The starting design is a nanobody (VHH) with no reliably predicted way of sitting on its target, a zincin superfamily protease from Bacteroidales.

Target sequence: MRVIENKYLPPAGYGAIMLFGVIFVRTGVKLSPRTIRHEEIHKRQMIEMLVLFFYLWYGIEWLIRLIQYRNRKEAYRNISFEREAYANDELTPYDRTVFAWTKYLKNND

Starting nanobody: EVQLLESGGGLVQPGGSLRLSCAASGFTDDGYYDSWVRQAPGKGPEWVSGIAAKNGETYYADSVKGRFTISRDNSKNTLYLQMNSLRAEDTAVYYCARLETEWFGKNKYYRGQGTLVTVSS

Computed backbone of the complex, before any changes:
Amino acid sequence: MRVIENKYLPPAGYGAIMLFGVIFVRTGVKLSPRTIRHEEIHKRQMIEMLVLFFYLWYGIEWLIRLIQYRNRKEAYRNISFEREAYANDELTPYDRTVFAWTKYLKNND
Amino acid sequence: EVQLLESGGGLVQPGGSLRLSCAASGFTDDGYYDSWVRQAPGKGPEWVSGIAAKNGETYYADSVKGRFTISRDNSKNTLYLQMNSLRAEDTAVYYCARLETEWFGKNKYYRGQGTLVTVSS
């Protein structure tokens, strides 16, 4: 994962942002290895979804989860992309198959 | 909102020890990453150490490995930095910081006001 330290991005109040498979961190901010692994999982999701479709699906699913959970943080945590990332970001290595996030779509299994 | 308040700074001789504390207030989940960042006079911020809230894994900058120990007391929501074998180059304002994932790829950053550590004879 590329991590770029800089003084401009992200905007004030944030220490790090991931855009298009690249992490931008403010000067003096360092990400844990777990956080980097988390964003690597998202990078792989983005690539297989051709980036644009990743963001579209992410937004649509977040709205669905928001209706379902009625809580912004719970909605975020329960997006299939985020479920996969949180479930596997402690693994070294993570032996990921293409479209692995689809295993995390269901609540009841 | 998360608020962070550092304490424990002061004047210490080379080779001495100090323990910094950072009291956190405000409710957060267990997905945060706490760290200590220092800024020496005339220099930019330098990350020192970090601890992941969920699994308790600790990380250290090479310049402090073996001398500094980060820890966290979750019952008191307090972050600690035990600093041993202090050197003049450790003189800085020490800030505690918390990084929380707010959204995909967006990590909100909280930093306290800092506590001054001076290592001098």

All structures and binding changes described here are a computational model's predictions rather than experimental observations. Residues are numbered sequentially along each chain, not by an antibody scheme. Each step makes one or more substitutions in the current lead, the best nanobody up to that point.

## Step 1: W103->L

W103->L, in CDR3, is predicted to strengthen binding greatly, and the variant becomes the current lead. The nanobody now takes a defined position, with L103 against the target's aromatic residues Y58, W62 and Y76. Leucine plausibly fits a space too tight for tryptophan, although there is no dependable earlier pose for comparison.

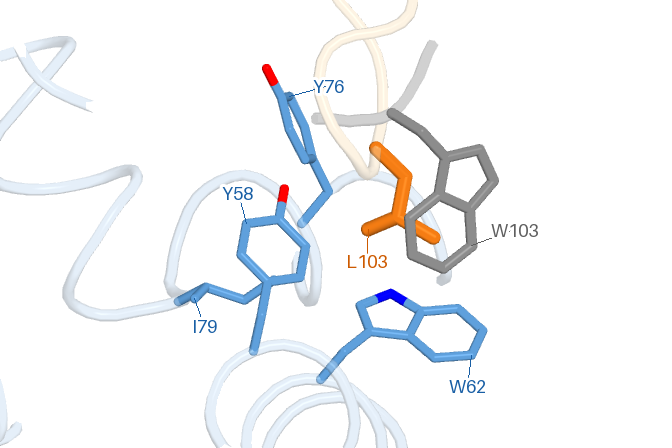
W103->L, with the old side chain in gray, the new one in orange, and target Y58, W62, Y76 and I79 in blue. Dashes in these pictures mark polar contacts in a single prediction; only those that persist from model to model count as bonds in the text.

## Step 2: L103->G

L103->G underperforms in silico, so leucine stays. Glycine only grazes target Y58 and Y76 and no longer reaches W62, while binder T101 loses its hydrogen bonds to target Y76 and Y86. Binder F104 picks up the W62 contact, but the aromatic patch appears to need some nonpolar bulk from position 103 itself.

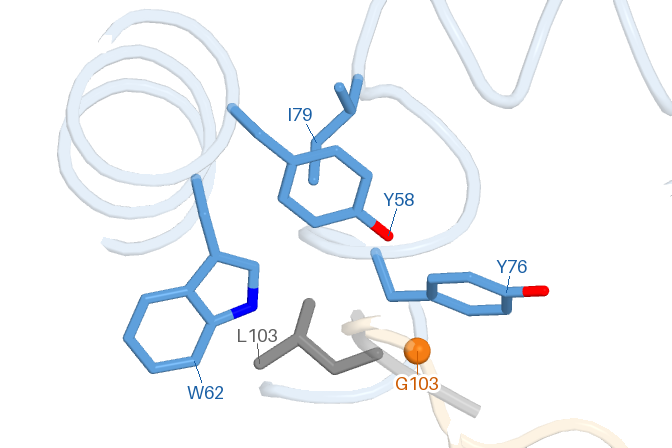
L103->G beside target Y58, W62, Y76 and I79.

## Step 3: G105->F

With G105->F, predicted binding is greatly improved, and the substitution is carried forward. Glycine at this CDR3 position offers only a backbone hydrogen bond to target M18. Phenylalanine keeps that bond and sets its ring among target M18, H42, F54, Y55 and Y58. Filling this largely aromatic pocket probably outweighs the contacts that binder L99 and F104 give up.

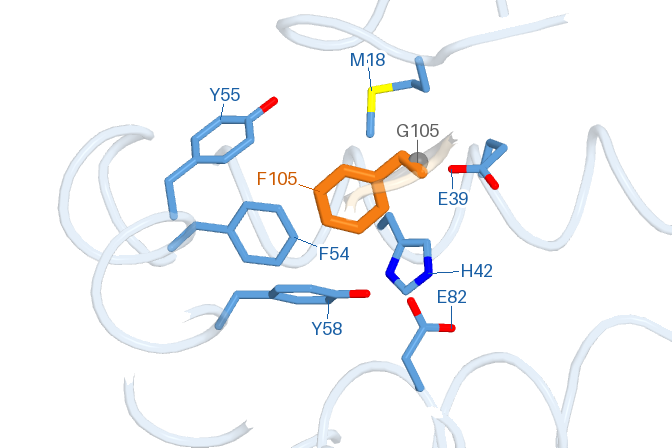
G105->F among target M18, H42, F54, Y55 and Y58.

## Step 4: L103->I

L103->I is predicted to be neutral, and the current lead keeps leucine. Isoleucine meets the same target residues, Y58, W62 and Y76. The side chains are equal in size and similarly hydrophobic, and the patch seems indifferent to where they branch.

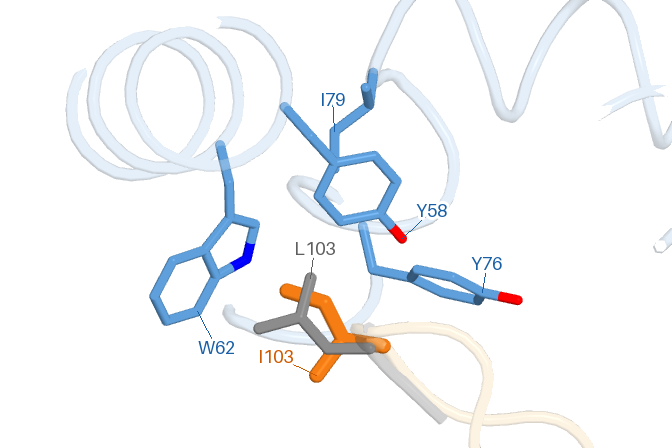
L103->I with target Y58, W62, Y76 and I79.

## Step 5: K106->Y

The CDR3 substitution K106->Y is predicted to weaken binding and is dropped. Lysine lies along target Y14 and I17, and tyrosine retains both while also reaching P10. Elsewhere, however, binder Y33 loses contact with target L31, and binder E102 with target Y14. The ring may disturb the surrounding interface more than its added contact is worth.

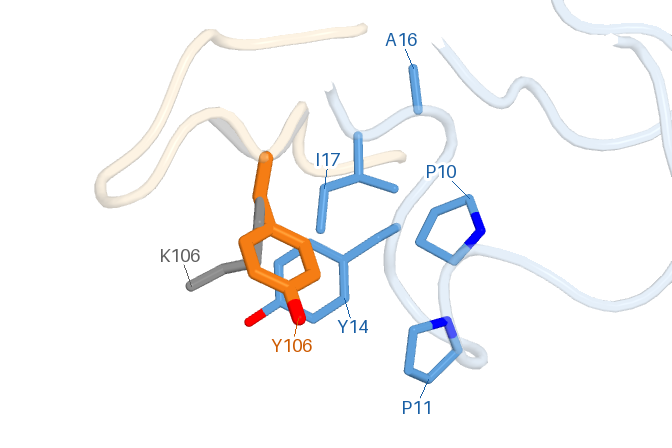
K106->Y near target P10, Y14 and I17.

## Step 6: Y59->V

Predicted binding is reduced by Y59->V in CDR2, so tyrosine remains. Its ring rests against target P33, which the shorter valine hardly reaches. Aromatic faces pair well with proline rings, and losing that pairing is the likely cost.

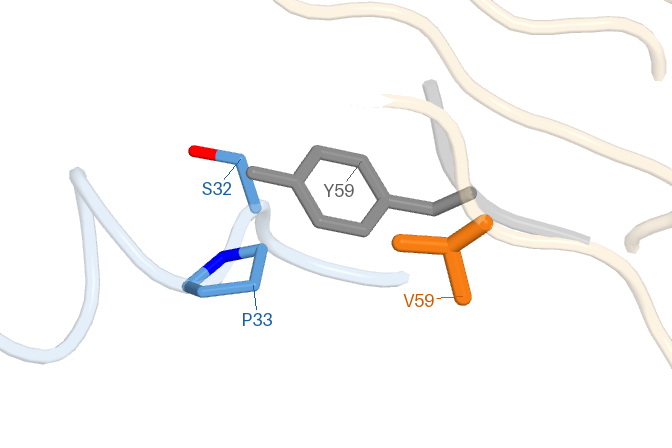
Y59->V next to target S32 and P33.

## Step 7: F105->M

F105->M leaves predicted binding essentially unchanged, and phenylalanine is retained. Methionine preserves the backbone bond to target M18 and the same pocket contacts, and also touches target E39. A salt bridge appears between binder E100 and target K73, without net benefit. The pocket seems to ask for a large hydrophobic side chain, aromatic or otherwise.

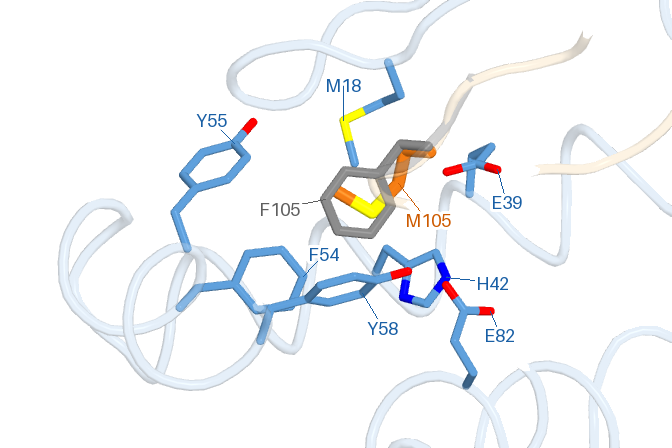
F105->M among target M18, E39, H42, F54, Y55 and Y58.

## Step 8: L103->P/F105->G/K106->L

Together, L103->P/F105->G/K106->L are predicted to be deleterious, and none is kept. Binder P103 holds target W62 and Y76 but not Y58, while binder L106 covers target Y14 and I17 as lysine does. Binder G105 keeps its backbone bond but vacates the pocket. Step 3 makes that vacancy a reasonable suspect, though this variant cannot apportion the loss.

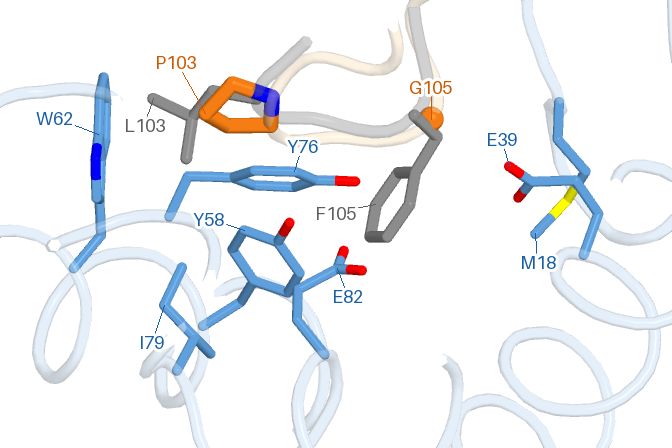
F105->G and L103->P with target M18, Y58, W62 and Y76.

## Step 9: Y109->S

Y109->S is predicted to weaken binding severely, and the current lead stands. This CDR3 tyrosine makes a backbone hydrogen bond with target G13 and lies over Y14, G15 and V29. With serine, the nanobody can no longer be placed with confidence. Serine could form the same backbone bond, which suggests that the large side chain helps anchor the loop.

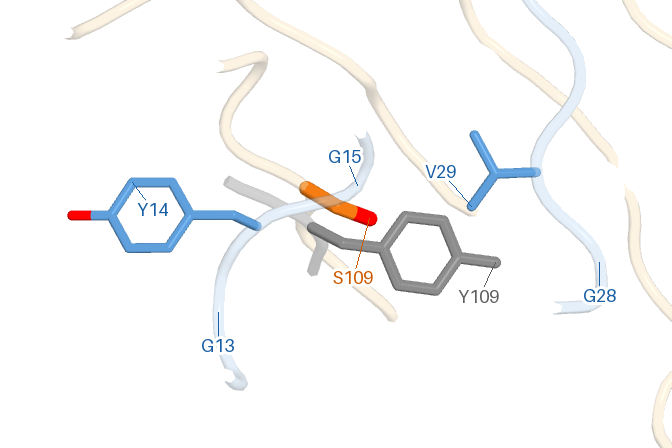
Y109->S beside target G13, Y14, G15 and V29.

## Step 10: Y109->F

The Y109->F variant underperforms in silico and is set aside. Phenylalanine keeps the backbone bond to target G13 and the contacts with Y14, G15 and V29, and it fares less badly than serine. The tyrosine hydroxyl therefore seems to matter, but the contacts do not show why.

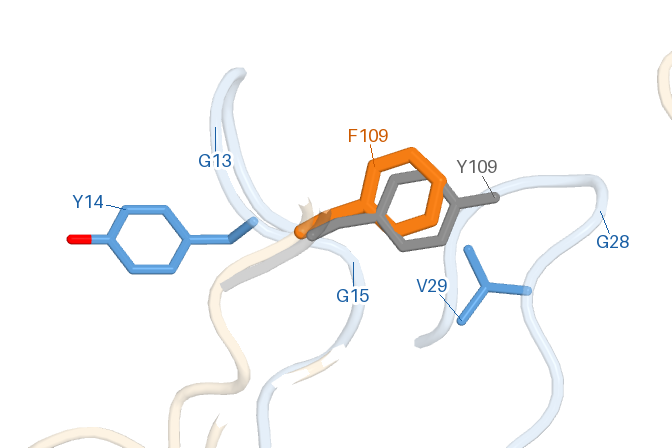
Y109->F with target G13, Y14, G15 and V29.

## Step 11: E102->V

E102->V, in CDR3, is predicted to be harmful, so glutamate stays. Glutamate leans on target Y14 and hydrogen bonds to it, whereas valine merely brushes target Y14 and Y76. Binder T101 also loses its hydrogen bond to target Y86. A short, branched, nonpolar residue may suit this part of the loop less well than a longer polar one.

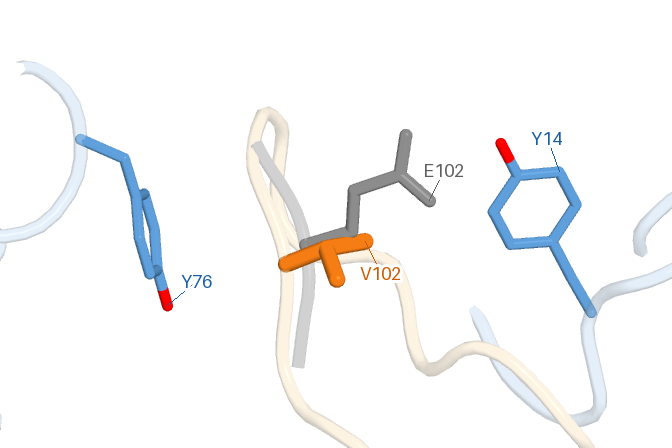
E102->V near target Y14 and Y76.

## Step 12: A52->D

A52->D, in CDR2, is predicted to be beneficial and joins the current lead. Alanine has no lasting contact with the target. Aspartate sits against target S32 and R34, forming a hydrogen bond with the serine and a salt bridge with the arginine. Nearby, binder K54 gains a hydrogen bond to the backbone of target Y86 and a salt bridge with target D89. Complementing this polar, positively charged spot probably explains the gain.

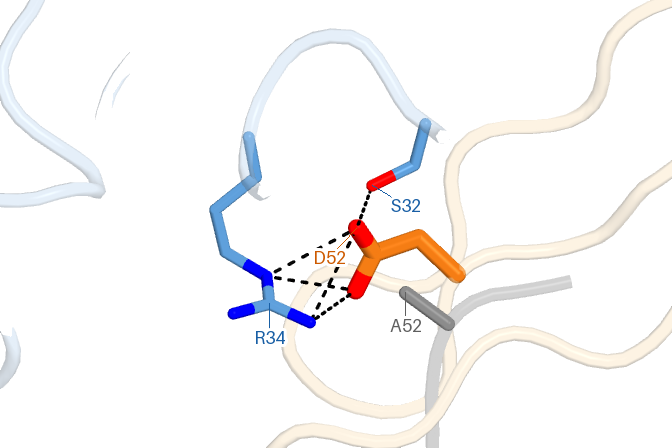
A52->D beside target S32 and R34.

## Step 13: G31->D/T101->P/N107->Y

The combination G31->D/T101->P/N107->Y outperforms the current lead in silico and replaces it. In CDR1, glycine's backbone hydrogen bond to target R34 gives way to a salt bridge from aspartate, which also hydrogen bonds to target Y86. Binder P101, like the threonine before it, makes only glancing contact.

Binder Y107 keeps asparagine's backbone bonds with target G15 and A16, and extends to target T35 and E39, hydrogen bonding to the glutamate. The new interactions are chemically sensible, but because the substitutions arrive together, none can take the credit from this comparison.

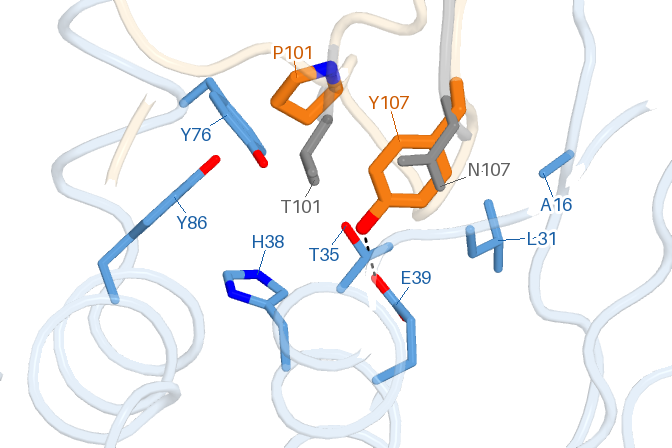
N107->Y and T101->P with target A16, T35, E39, Y76 and Y86.

## Step 14: L103->P

On its own, L103->P is predicted to be harmless, though it is not adopted. Proline gives up target Y58 but stays against W62 and Y76, so its compact ring apparently supplies the nonpolar surface that glycine lacks. This makes proline a less likely cause of the loss in step 8, allowing for the different background.

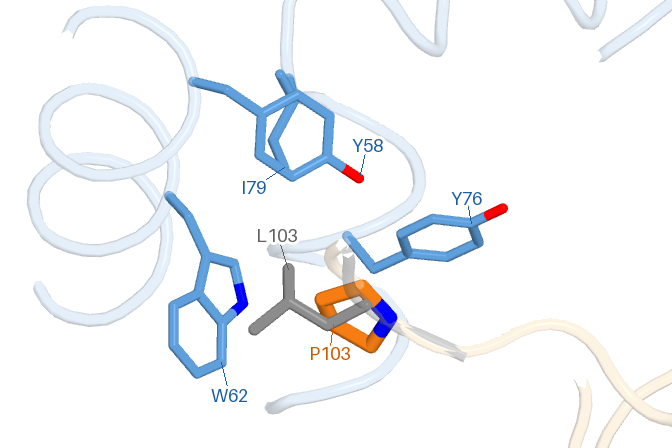
L103->P beside target Y58, W62, Y76 and I79.

## Step 15: E102->Q

Predicted binding is about the same after E102->Q, and glutamate remains. Glutamine loses the hydrogen bond to target Y14 and only skims Y14 and Y76, much as valine does. Neither that bond nor the negative charge appears essential, so valine's penalty more plausibly reflects its shape or lack of polarity.

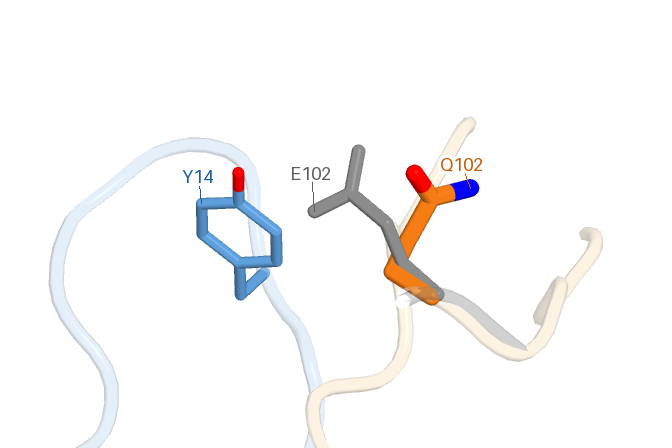
E102->Q next to target Y14.

## Step 16: D30->Q

D30->Q, in CDR1, performs on a par with the current lead in silico and is not carried forward. Aspartate's salt bridge to target R77 disappears, and glutamine finds no stable partner. Meanwhile, binder K54 regains interactions with target Y86 and D89. Either these compensate or the original bridge contributes little.

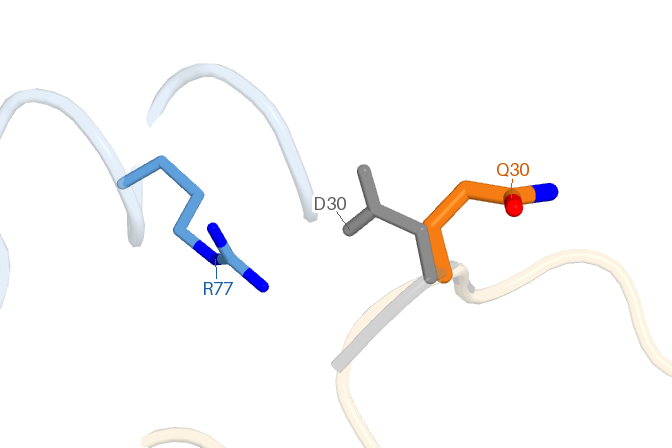
D30->Q near target R77.

## Step 17: D29->E

D29->E is predicted to be neutral, so aspartate stays. Both acids form salt bridges from CDR1 to target K73 and R77, although glutamate does not nestle against K73 as aspartate does. These long, flexible basic side chains can probably adjust to either length of acid.

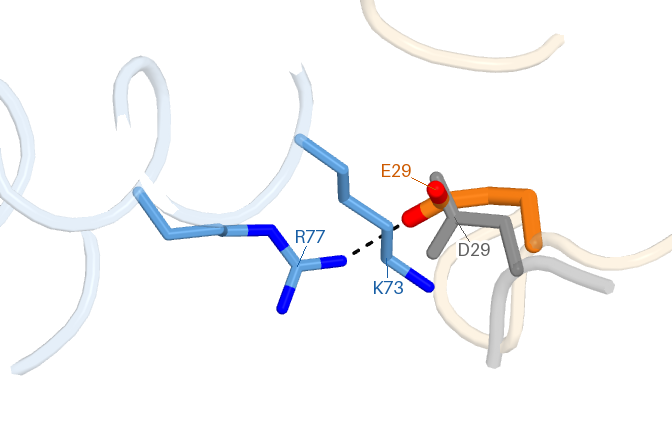
D29->E with target K73 and R77.

## Step 18: D29->L/Y33->W/Y109->K

D29->L/Y33->W/Y109->K is predicted to weaken binding, and the set is discarded. Binder L29 touches target R77 but cannot form aspartate's salt bridges, and binder D30 loses its bridge too. Binder W33 stays on target L31 and S32, trading tyrosine's packing against target K30 for a hydrogen bond to that residue's backbone. Binder K109 keeps the backbone bond to target G13 but loses V29. The missing charge pairs and the missing ring at 109 are both plausible causes, and they cannot be separated here.

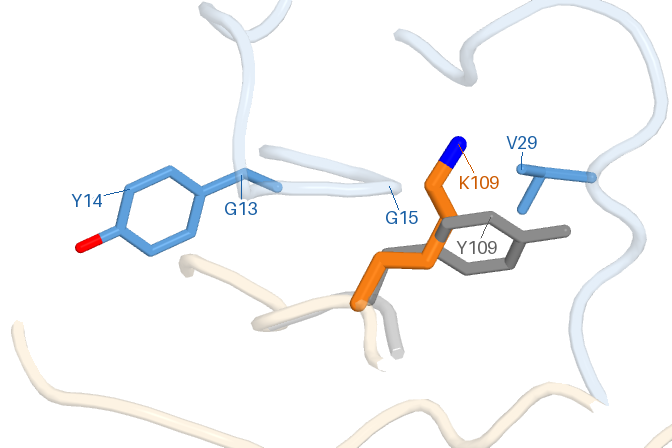
Y109->K beside target G13, Y14, G15 and V29.

## Step 19: Y107->N

Y107->N leaves predicted binding about unchanged, and the current lead keeps tyrosine. Asparagine maintains the backbone bonds to target G15 and A16 while giving up the packing against A16, T35 and E39 and the hydrogen bond to E39. The backbone thus seems to do the main work here. Since this reverses one part of step 13, that gain probably comes from G31->D, T101->P or both.

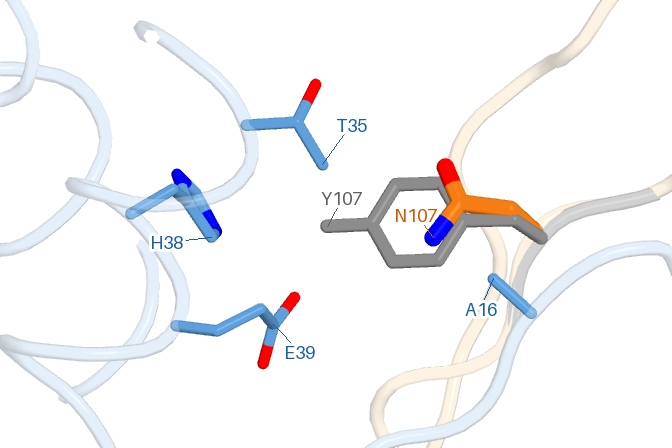
Y107->N with target A16, T35, H38 and E39.

## The resulting design

The best design overall is the lead from step 13, which differs from the start by G31->D/A52->D/T101->P/W103->L/G105->F/N107->Y. It far outperforms the starting nanobody in silico, and its interface is predicted with confidence.

Final nanobody: EVQLLESGGGLVQPGGSLRLSCAASGFTDDDYYDSWVRQAPGKGPEWVSGIDAKNGETYYADSVKGRFTISRDNSKNTLYLQMNSLRAEDTAVYYCARLEPELFFKYKYYRGQGTLVTVSS

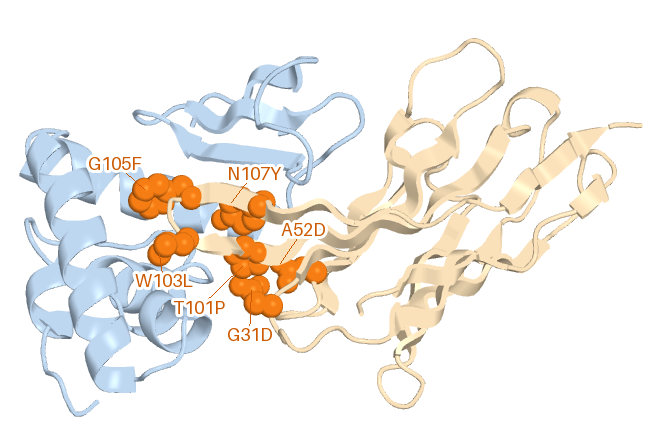
The whole final complex, with the target in pale blue, the nanobody in pale orange and the side chains that differ from the start as orange spheres.

## What the predictions favor

CDR3 carries the core of the modelled interface. The backbones of binder residues 105, 107 and 109 hydrogen bond along the target stretch from G13 to M18. The predictions favor a large hydrophobic residue at 105, phenylalanine or methionine, and a medium or compact nonpolar one at 103, such as leucine, isoleucine or proline. They prefer tyrosine at 109, even over phenylalanine, and glutamate or glutamine at 102. Position 107 accepts tyrosine or asparagine.

Around this core, the predictions favor acids facing the target's basic residues. Binder D52 pairs with target R34, as does binder D31, whose individual value is untested. Either acid at binder position 29 serves target K73 and R77, while the charge at 30 is dispensable. Tyrosine at binder position 59 covers target P33.

The binder choices to avoid, by these predictions, are tryptophan or glycine at 103, glycine at 105, serine at 109, valine at 59 or 102, and tyrosine in place of lysine at 106.